# Side-chain substitutions in a minibinder against a DUF4145 domain-containing protein

The surface covered by the binder was largely helical, with a few short loops. It combined a patch of leucines and other nonpolar side chains, a polar flank bearing both charges, and an alanine-rich helix near the C-terminus. It belonged to a DUF4145 domain-containing protein from Burkholderiales, and an 82-residue minibinder lay against it with its second and third helices.

Target sequence: MLIGMFVSEWATAEFYLGLVLGRLLLAPEYLSRTYTDSLGAAQLQDSIRQAVGIQKERYSGKLVADDLLDEVLALNRKIEHLRSLRNKFAHFCWMRASDEEMFGTNFSGAAPNDKRHKRSFASLKVDEIRQQHQELFRAVERLRTIVGEIPEVSEEAAIAAFKASRDGL

Starting binder: MADLDKDETEDLIERAKKYEDDEFGRWAIALLEQYLAFKRRQDEDDDDDDNKDAYKILGSIYQPTIQLIQAWLEQNDDDDDN

The two are predicted to dock like this:
Amino acid sequence: MLIGMFVSEWATAEFYLGLVLGRLLLAPEYLSRTYTDSLGAAQLQDSIRQAVGIQKERYSGKLVADDLLDEVLALNRKIEHLRSLRNKFAHFCWMRASDEEMFGTNFSGAAPNDKRHKRSFASLKVDEIRQQHQELFRAVERLRTIVGEIPEVSEEAAIAAFKASRDGL
Amino acid sequence: MADLDKDETEDLIERAKKYEDDEFGRWAIALLEQYLAFKRRQDEDDDDDDNKDAYKILGSIYQPTIQLIQAWLEQNDDDDDN
């Protein structure tokens, strides 16, 4: 249950990272989501770093305050640091070793005759997993709020502009 | 289809400034100015392999939005001649 909660929250994190990226690029959501929905966390996080850099380097018409941009970078780094834990949860088979510990092993990486794929083992405390899930949850909650703080063009205005250019009088 | 260069982007910004009293016009100006900054940053990082994939992703997100702005300007420039 606790590992499943973390993996589910990770998917939510990727969704909101995609929304933040589209907002930083001033793209209407319906256009940007076509591209961001297919991106993994690493691609989203690298792209967000560049998008923030562009916003900070603007000389005129700055749209997002530097303190909000710095917060986006901080949340981006926090989620990035949790990626190794997410990868263990996704690729290891986990069992409860005690009330306090989980034990995991990489069965899919242990090919009998393939020296390049070594079997790995991990032990994690239940309290550590709970703490990391709470960290991820708080980061995702703040990302959701930040999406609403970044300026956007109205979807209705963008659709209206497109229709007017097509239907010209 | 072809990516705008910096001079073409600057020309679009000047065209969009005629509509700065309009909400969509202000958004178009802001996006085109950001795209110009993106092109400058991309040129400065031309040899950095770590950033090339990110710049390709950014460019892919920008392109349909820029095409929307170009179509909008074409429509509104014709209306201003009335």

All structures and effects on binding described here were computed from a model's assessment of the interface, and none was measured. Each variant was made from the running best, initially the starting binder, and compared with it. Substitutions always refer to the binder.

## 1. W27F

With W27F in helix 2, the binder was predicted to bind much more weakly. Its tryptophan had packed against target P28 and V153 and formed a hydrogen bond to the backbone of target L26. The variant could not be placed on the target with confidence. Phenylalanine is aromatic too, but it is smaller and lacks the indole NH, so lost surface, lost hydrogen bonding or both may have been responsible.

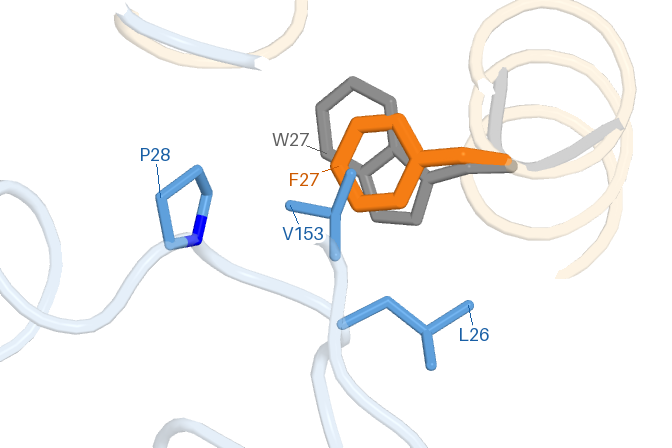
W27F is overlaid on the earlier pose near target L26, P28 and V153, with the old side chain in gray, the new one in orange and target residues in blue. Here and below, any dashes link polar atoms that lie close in one sampled model; the text follows the consensus of the predictions, so the two can differ.

## 2. Q34D

The Q34D substitution, also in helix 2, greatly weakened predicted binding. Binder Q34 had reached among target L25, L26, I54 and R58 to make a hydrogen bond with the backbone of L24. No reliable arrangement emerged for the variant. Aspartate brings a negative charge that is costly to shield from water, and this leucine-rich setting probably offered too little compensation, despite the nearby arginine.

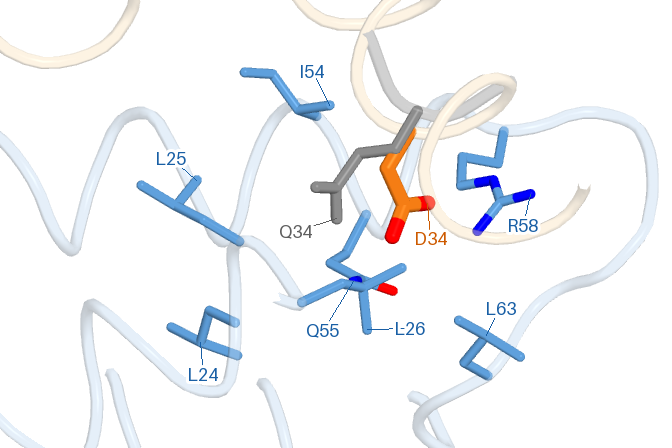
Q34D is superimposed on the earlier pose among target L24, L25, L26, I54 and R58.

## 3. L58I

L58I, in helix 3, left predicted binding about the same. The binder's leucine had rested against target L25, S47 and Q50; isoleucine kept these neighbours and also reached target I54. The two side chains are nonpolar isomers, and the site appeared to accept either shape. The added contact brought no clear benefit, and leucine was retained.

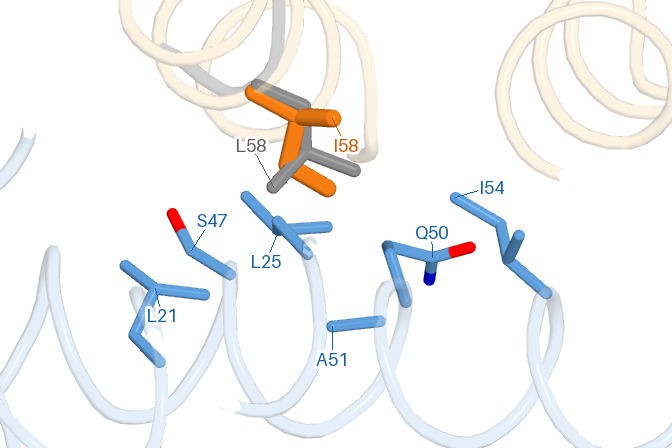
L58I is shown with target L25, S47, Q50 and I54.

## 4. Y62I

The variant carrying Y62I in helix 3 was predicted to bind far more weakly. Binder Y62 had packed against target L25, and after the substitution the position of the binder became uncertain. That modest contact does not fully explain so large a loss. A shorter, branched side chain may have failed to fill the space of the ring, or to support the binder's own fold.

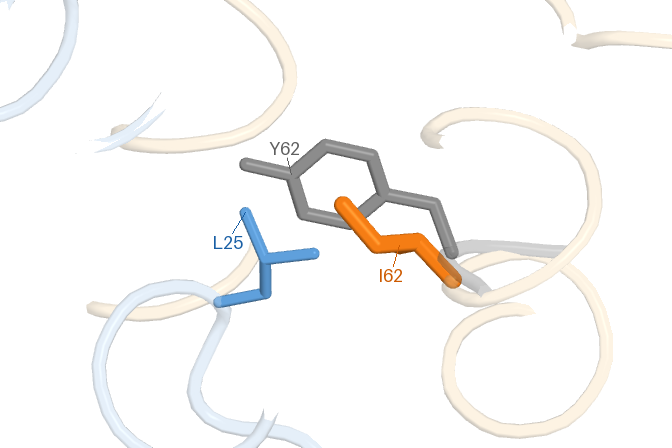
Y62I is laid over the earlier pose beside target L25.

## 5. P64A

P64A was predicted to bind more tightly, and it became the running best. The proline, in helix 3, had only grazed target L31 and Y35, whereas alanine packed against both. Proline has no backbone NH and tends to distort a helix, so alanine plausibly allowed a more regular helix to settle onto the target.

Contacts shifted elsewhere as well. Binder L68 gained target A161, and binder A71 gained target A164. Meanwhile binder Q34 lost its packing with target L25, and binder I61 lost target L21 and S32. The benefit may therefore have come from reseating the helix as much as from the methyl group itself.

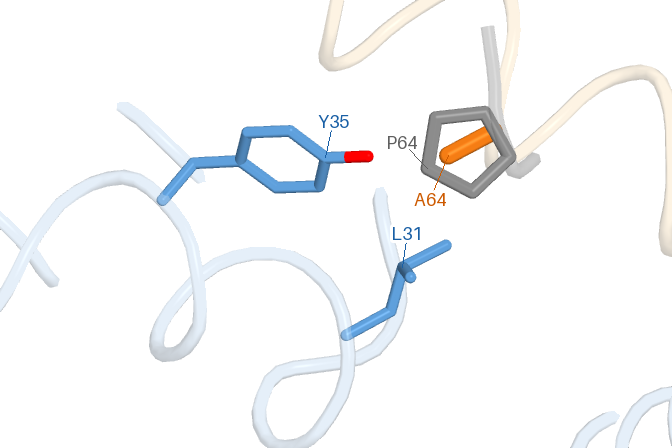
P64A appears next to target L31 and Y35.

## 6. Q34D

Introduced into the running best, which now carried A64, Q34D again led to much weaker predicted binding. The binder's glutamine had still been hydrogen bonded to the backbone of target L24 and packed against target L26 and I54. With aspartate there was no dependable model of the complex. The change in helix 3 had apparently made this site no more hospitable to a carboxylate.

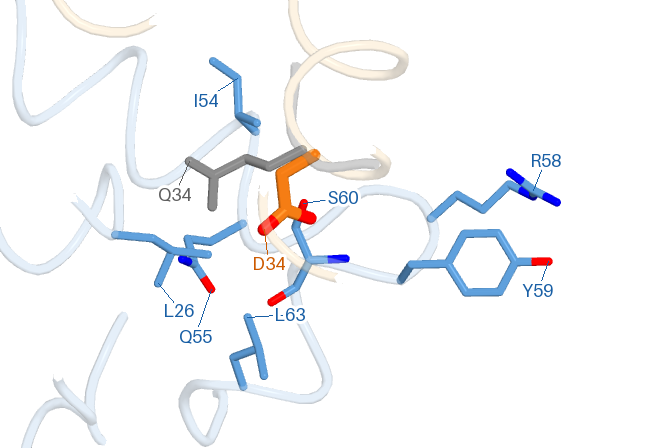
Q34D is overlaid on the earlier pose near target L26, I54, Q55 and R58.

## 7. A30N

Predicted binding weakened sharply with A30N in helix 2. Binder A30 had made only glancing contact with target L26 and L63, yet the asparagine variant had no well-defined placement. A residue that contributes little contact can still have little room to grow. Asparagine is larger, more polar and less favorable in a helix than alanine, and any of these properties could have mattered beside the leucines.

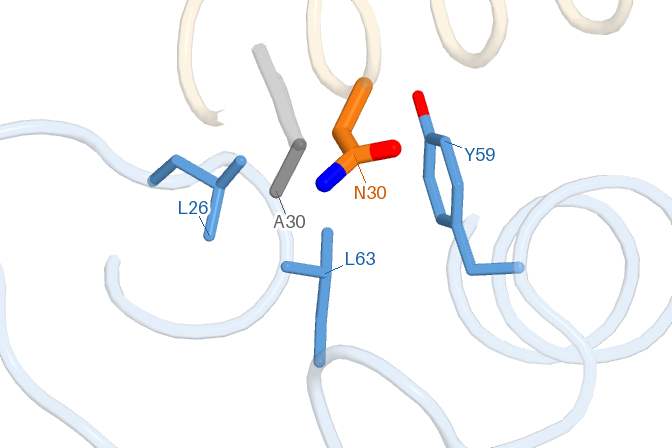
A30N is shown with target L26, Y59 and L63.

## 8. W27F and A30N

Together, W27F and A30N gave a variant predicted to bind much more weakly. Binder W27 had engaged target L26, P28 and V153, while A30, one helical turn away, had brushed target L26 and L63. The resulting complex could not be modelled reliably. Each substitution had been damaging alone, and there was no sign that shrinking one side chain made room for enlarging the other.

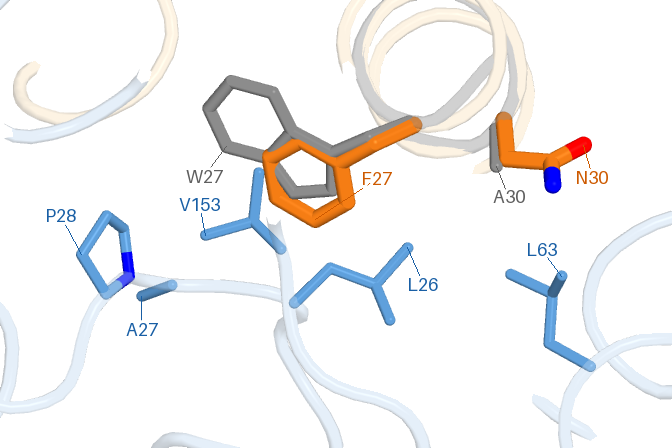
W27F and A30N are superimposed on the earlier pose with target L26, A27, P28, L63 and V153.

## 9. L31V and E74K

The pair L31V and E74K made little difference to predicted binding and was not carried forward. In helix 2 of the binder, valine packed against target L26 as leucine had, suggesting that a smaller nonpolar group was enough. In helix 3, neither glutamate nor lysine at position 74 held a lasting contact with the target, which may explain why the charge reversal was tolerated. Binder Q75 gained a hydrogen bond to target D167, with no evident overall advantage.

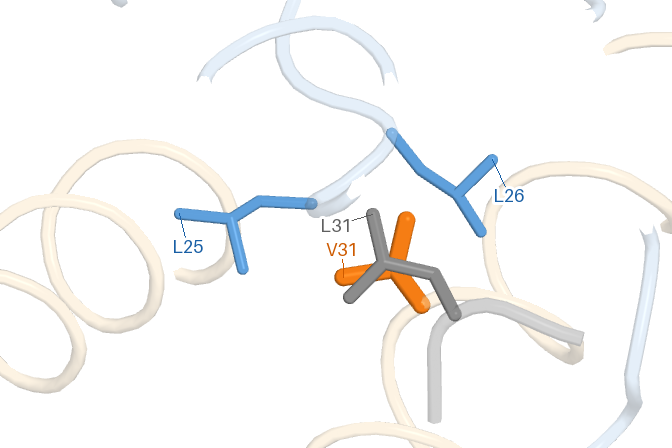
L31V is shown beside target L25 and L26.

## 10. A30N and A71G

Much weaker binding was predicted for A30N combined with A71G. Binder A30 had lain lightly against target L26 and L63, and A71, in helix 3, had packed against target A164 and S165. The variant found no convincing position on the target. Glycine removes a methyl group and loosens a helix, but A30N alone had already caused a large loss, so the effect of A71G remained unknown.

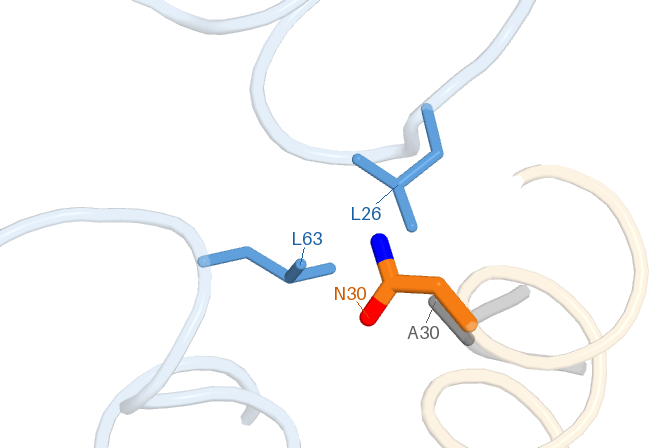
A30N is laid over the earlier pose near target L26 and L63.

## 11. Q34D and Q75K

Q34D with Q75K was also predicted to bind far more weakly. Binder Q34 had supplied the hydrogen bond to the backbone of target L24, whereas Q75, late in helix 3, had scarcely reached target A164. The variant's placement was too uncertain to assign new contacts. Aspartate at position 34 was sufficient to account for the result, and the lysine could not be judged separately.

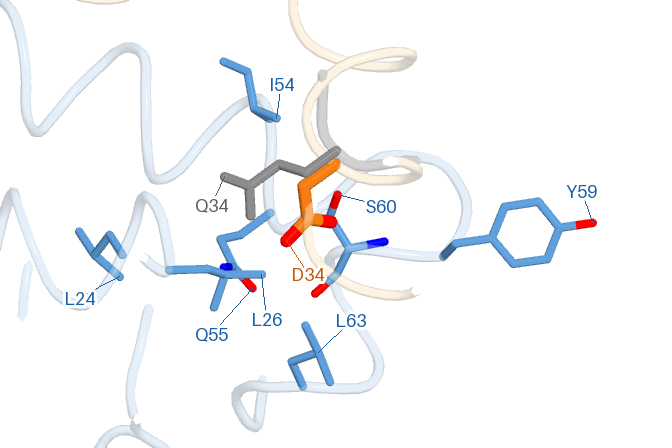
Q34D is overlaid on the earlier pose among target L24, L26, I54, Q55 and L63.

## 12. W27F and R41M

Combining W27F with R41M in helix 2 produced a large fall in predicted binding. This time the new contacts could be examined. Binder F27 packed against target L26 and V153, but lacked the tryptophan's backbone hydrogen bond and its contact with target P28. Binder M41 preserved the arginine's packing on target G53 and I54, while losing its hydrogen bond to Q50 and salt bridge to E57.

Elsewhere, binder Y62 gained target I54, and binder Q34 lost its hydrogen bond to target L24. Nonpolar contacts had thus survived where polar ones disappeared. Because W27F was so harmful alone, however, no separate cost could be assigned to R41M.

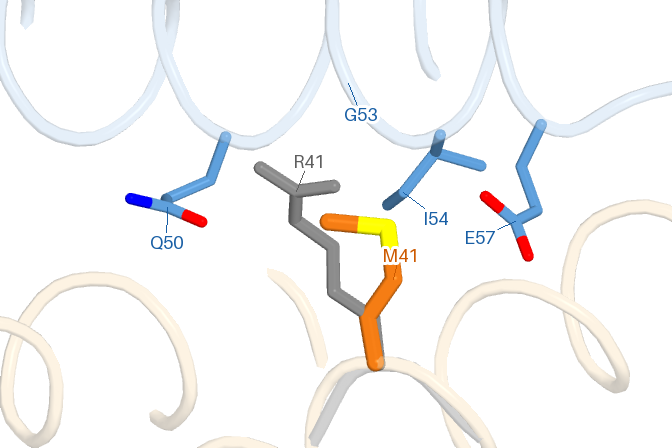
R41M is shown with target Q50, G53, I54 and E57.

## 13. Q34N and Y55F

The variant with Q34N and Y55F was predicted to bind about as tightly as the running best, which stayed in place. Binder N34 gave up the glutamine's contacts with target L24, L26 and I54, and instead formed a hydrogen bond to target Q55 and packed against R58. In helix 3, binder F55 still lay against target Q50, although without the tyrosine hydroxyl it made no hydrogen bond. Neither original hydrogen bond appeared indispensable in this combination.

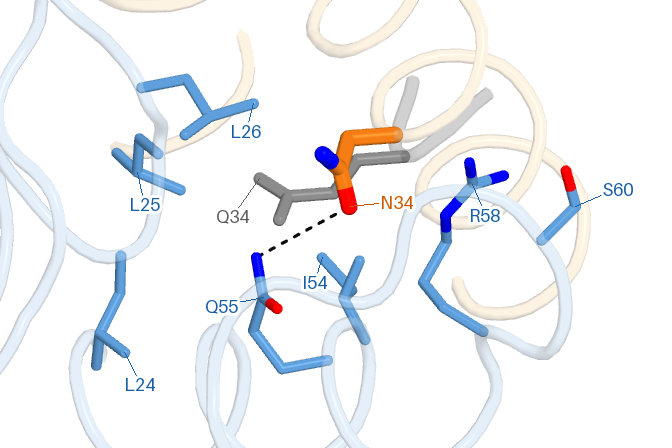
Q34N appears among target L24, L26, I54, Q55 and R58.

## 14. Q34N

On its own, Q34N left predicted binding essentially unchanged and was not kept. The glutamine's hydrogen bond and packing gave way to faint contacts with target L24, L26, I54, Q55, R58 and L63. The comparison with Q34D is instructive, because asparagine and aspartate are nearly the same size. Since the neutral amide was tolerated even with so little contact, aspartate's charge, rather than its short reach, was the likelier cause of its penalty.

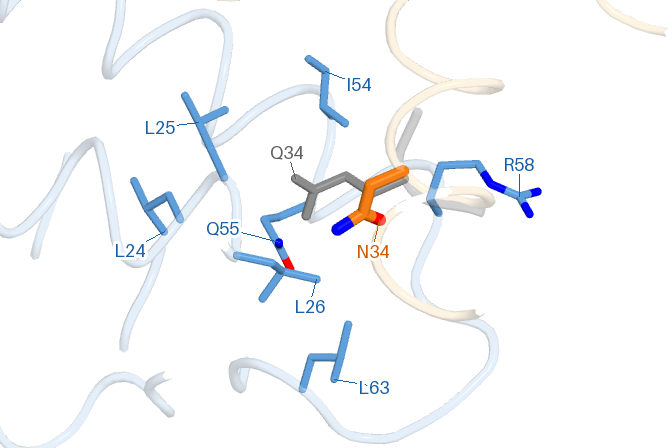
Q34N is shown near target L24, L26, I54, Q55, R58 and L63.

## 15. Q75E

No appreciable change in binding was predicted for Q75E, so glutamine remained. Binder Q75 had only skimmed target A164. Glutamate packed against that alanine but also brought a negative charge close to target D167. The packing and repulsion may have offset each other, or both may have counted for little at the edge of the interface.

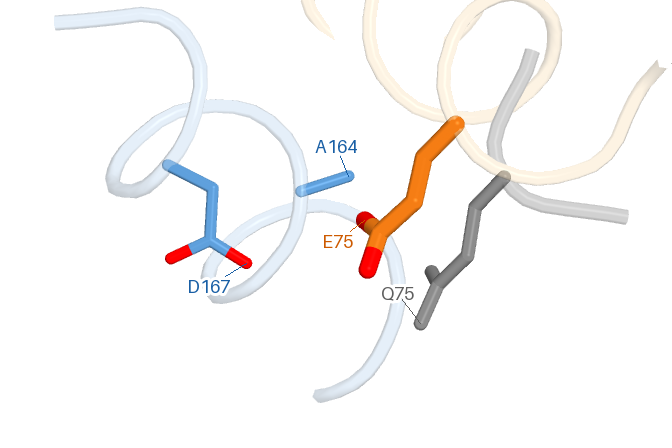
Q75E is shown beside target A164 and D167.

## 16. A37I and N51K

With A37I and N51K, the binder was predicted to bind more tightly, and this variant became the running best. In helix 2, binder A37 had hardly reached target I54 and E57; isoleucine packed against both and against R58. Its larger nonpolar side chain plausibly filled spare space, since even glutamate and arginine offer hydrocarbon segments to pack against.

In helix 3, binder K51 replaced the asparagine's hydrogen bond to target Q50 with packing on the same residue. Binder A30 also gained a backbone hydrogen bond to target R58, and binder L68 gained contact with target Y30. Neither substitution was tested alone, so the improvement belonged to the pair.

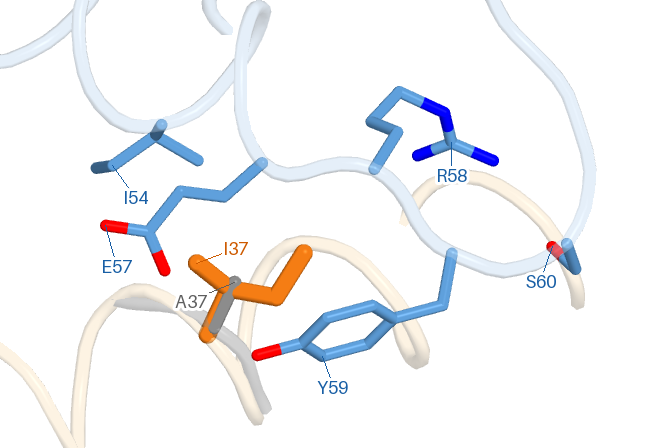
A37I is shown with target I54, E57 and R58.

## 17. Y55N and L68Q

Y55N and L68Q, both in helix 3, yielded about the same predicted binding and were not adopted. Binder N55 kept only marginal contact with target Q50, losing the tyrosine's packing and hydrogen bond. Binder Q68 preserved the leucine's packing on target Y30, L31 and A161, added S165, and formed a hydrogen bond to Y30. Binder D22 also came near the like-charged target E156. Both positions may have been permissive, or a gain at one may have concealed a loss at the other.

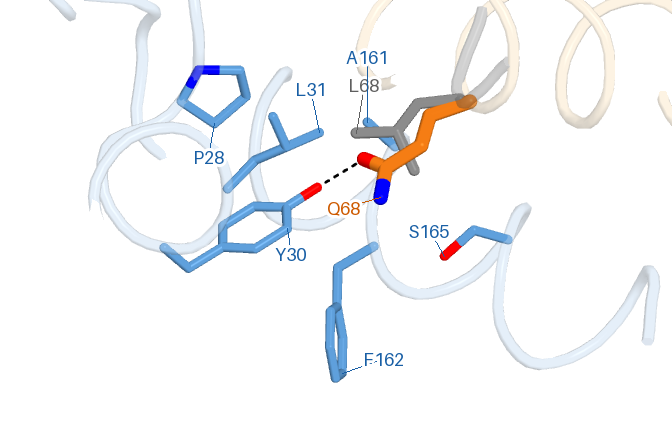
L68Q appears among target Y30, L31, A161 and S165.

## The best design

The best design overall was variant 16, carrying P64A, A37I and N51K. It was predicted to bind much more tightly than the starting binder, and its interface was modelled with confidence.

Final binder: MADLDKDETEDLIERAKKYEDDEFGRWAIALLEQYLIFKRRQDEDDDDDDKKDAYKILGSIYQATIQLIQAWLEQNDDDDDN

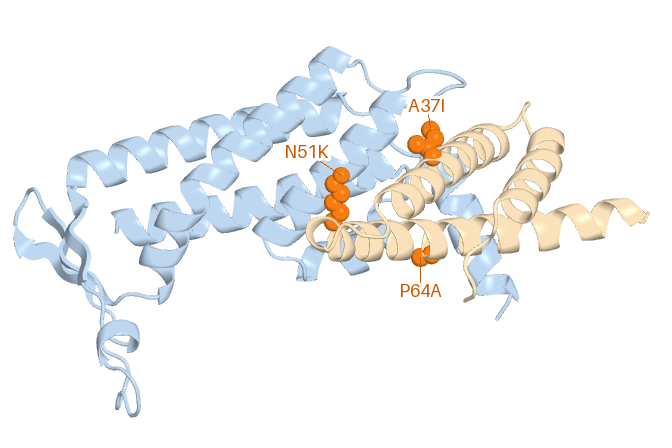
The whole final complex is shown with the target in pale blue, the binder in pale orange and the side chains that differ from the start as orange spheres.

## What the predictions favored

Around target L24 to P28, the predictions favored tryptophan at binder position 27, a small alanine at 30, a neutral amide at 34 and tyrosine at 62. The substitutions to avoid were W27F, A30N, Q34D and Y62I, each of which alone greatly weakened predicted binding. Nonpolar packing in the same region was more forgiving, accepting leucine or valine at binder position 31 and leucine or isoleucine at 58.

Against target L31 and Y35, binder position 64 was better served by helix-forming alanine than by proline. Along target Q50 to R58, the favored combination was a bulky nonpolar isoleucine at binder position 37 with lysine at 51. Binder E33 formed a salt bridge with target R58, and binder R40 and R41 with target E57, although the individual worth of these pairings was not established.

Binder positions 55, 68, 74 and 75 accepted changes with little net effect, mostly in paired substitutions. Overall, the predictions favored regular helices that fitted closely against the target, with aromatic side chains preserved beside its leucine-rich patch and no carboxylate pushed into it.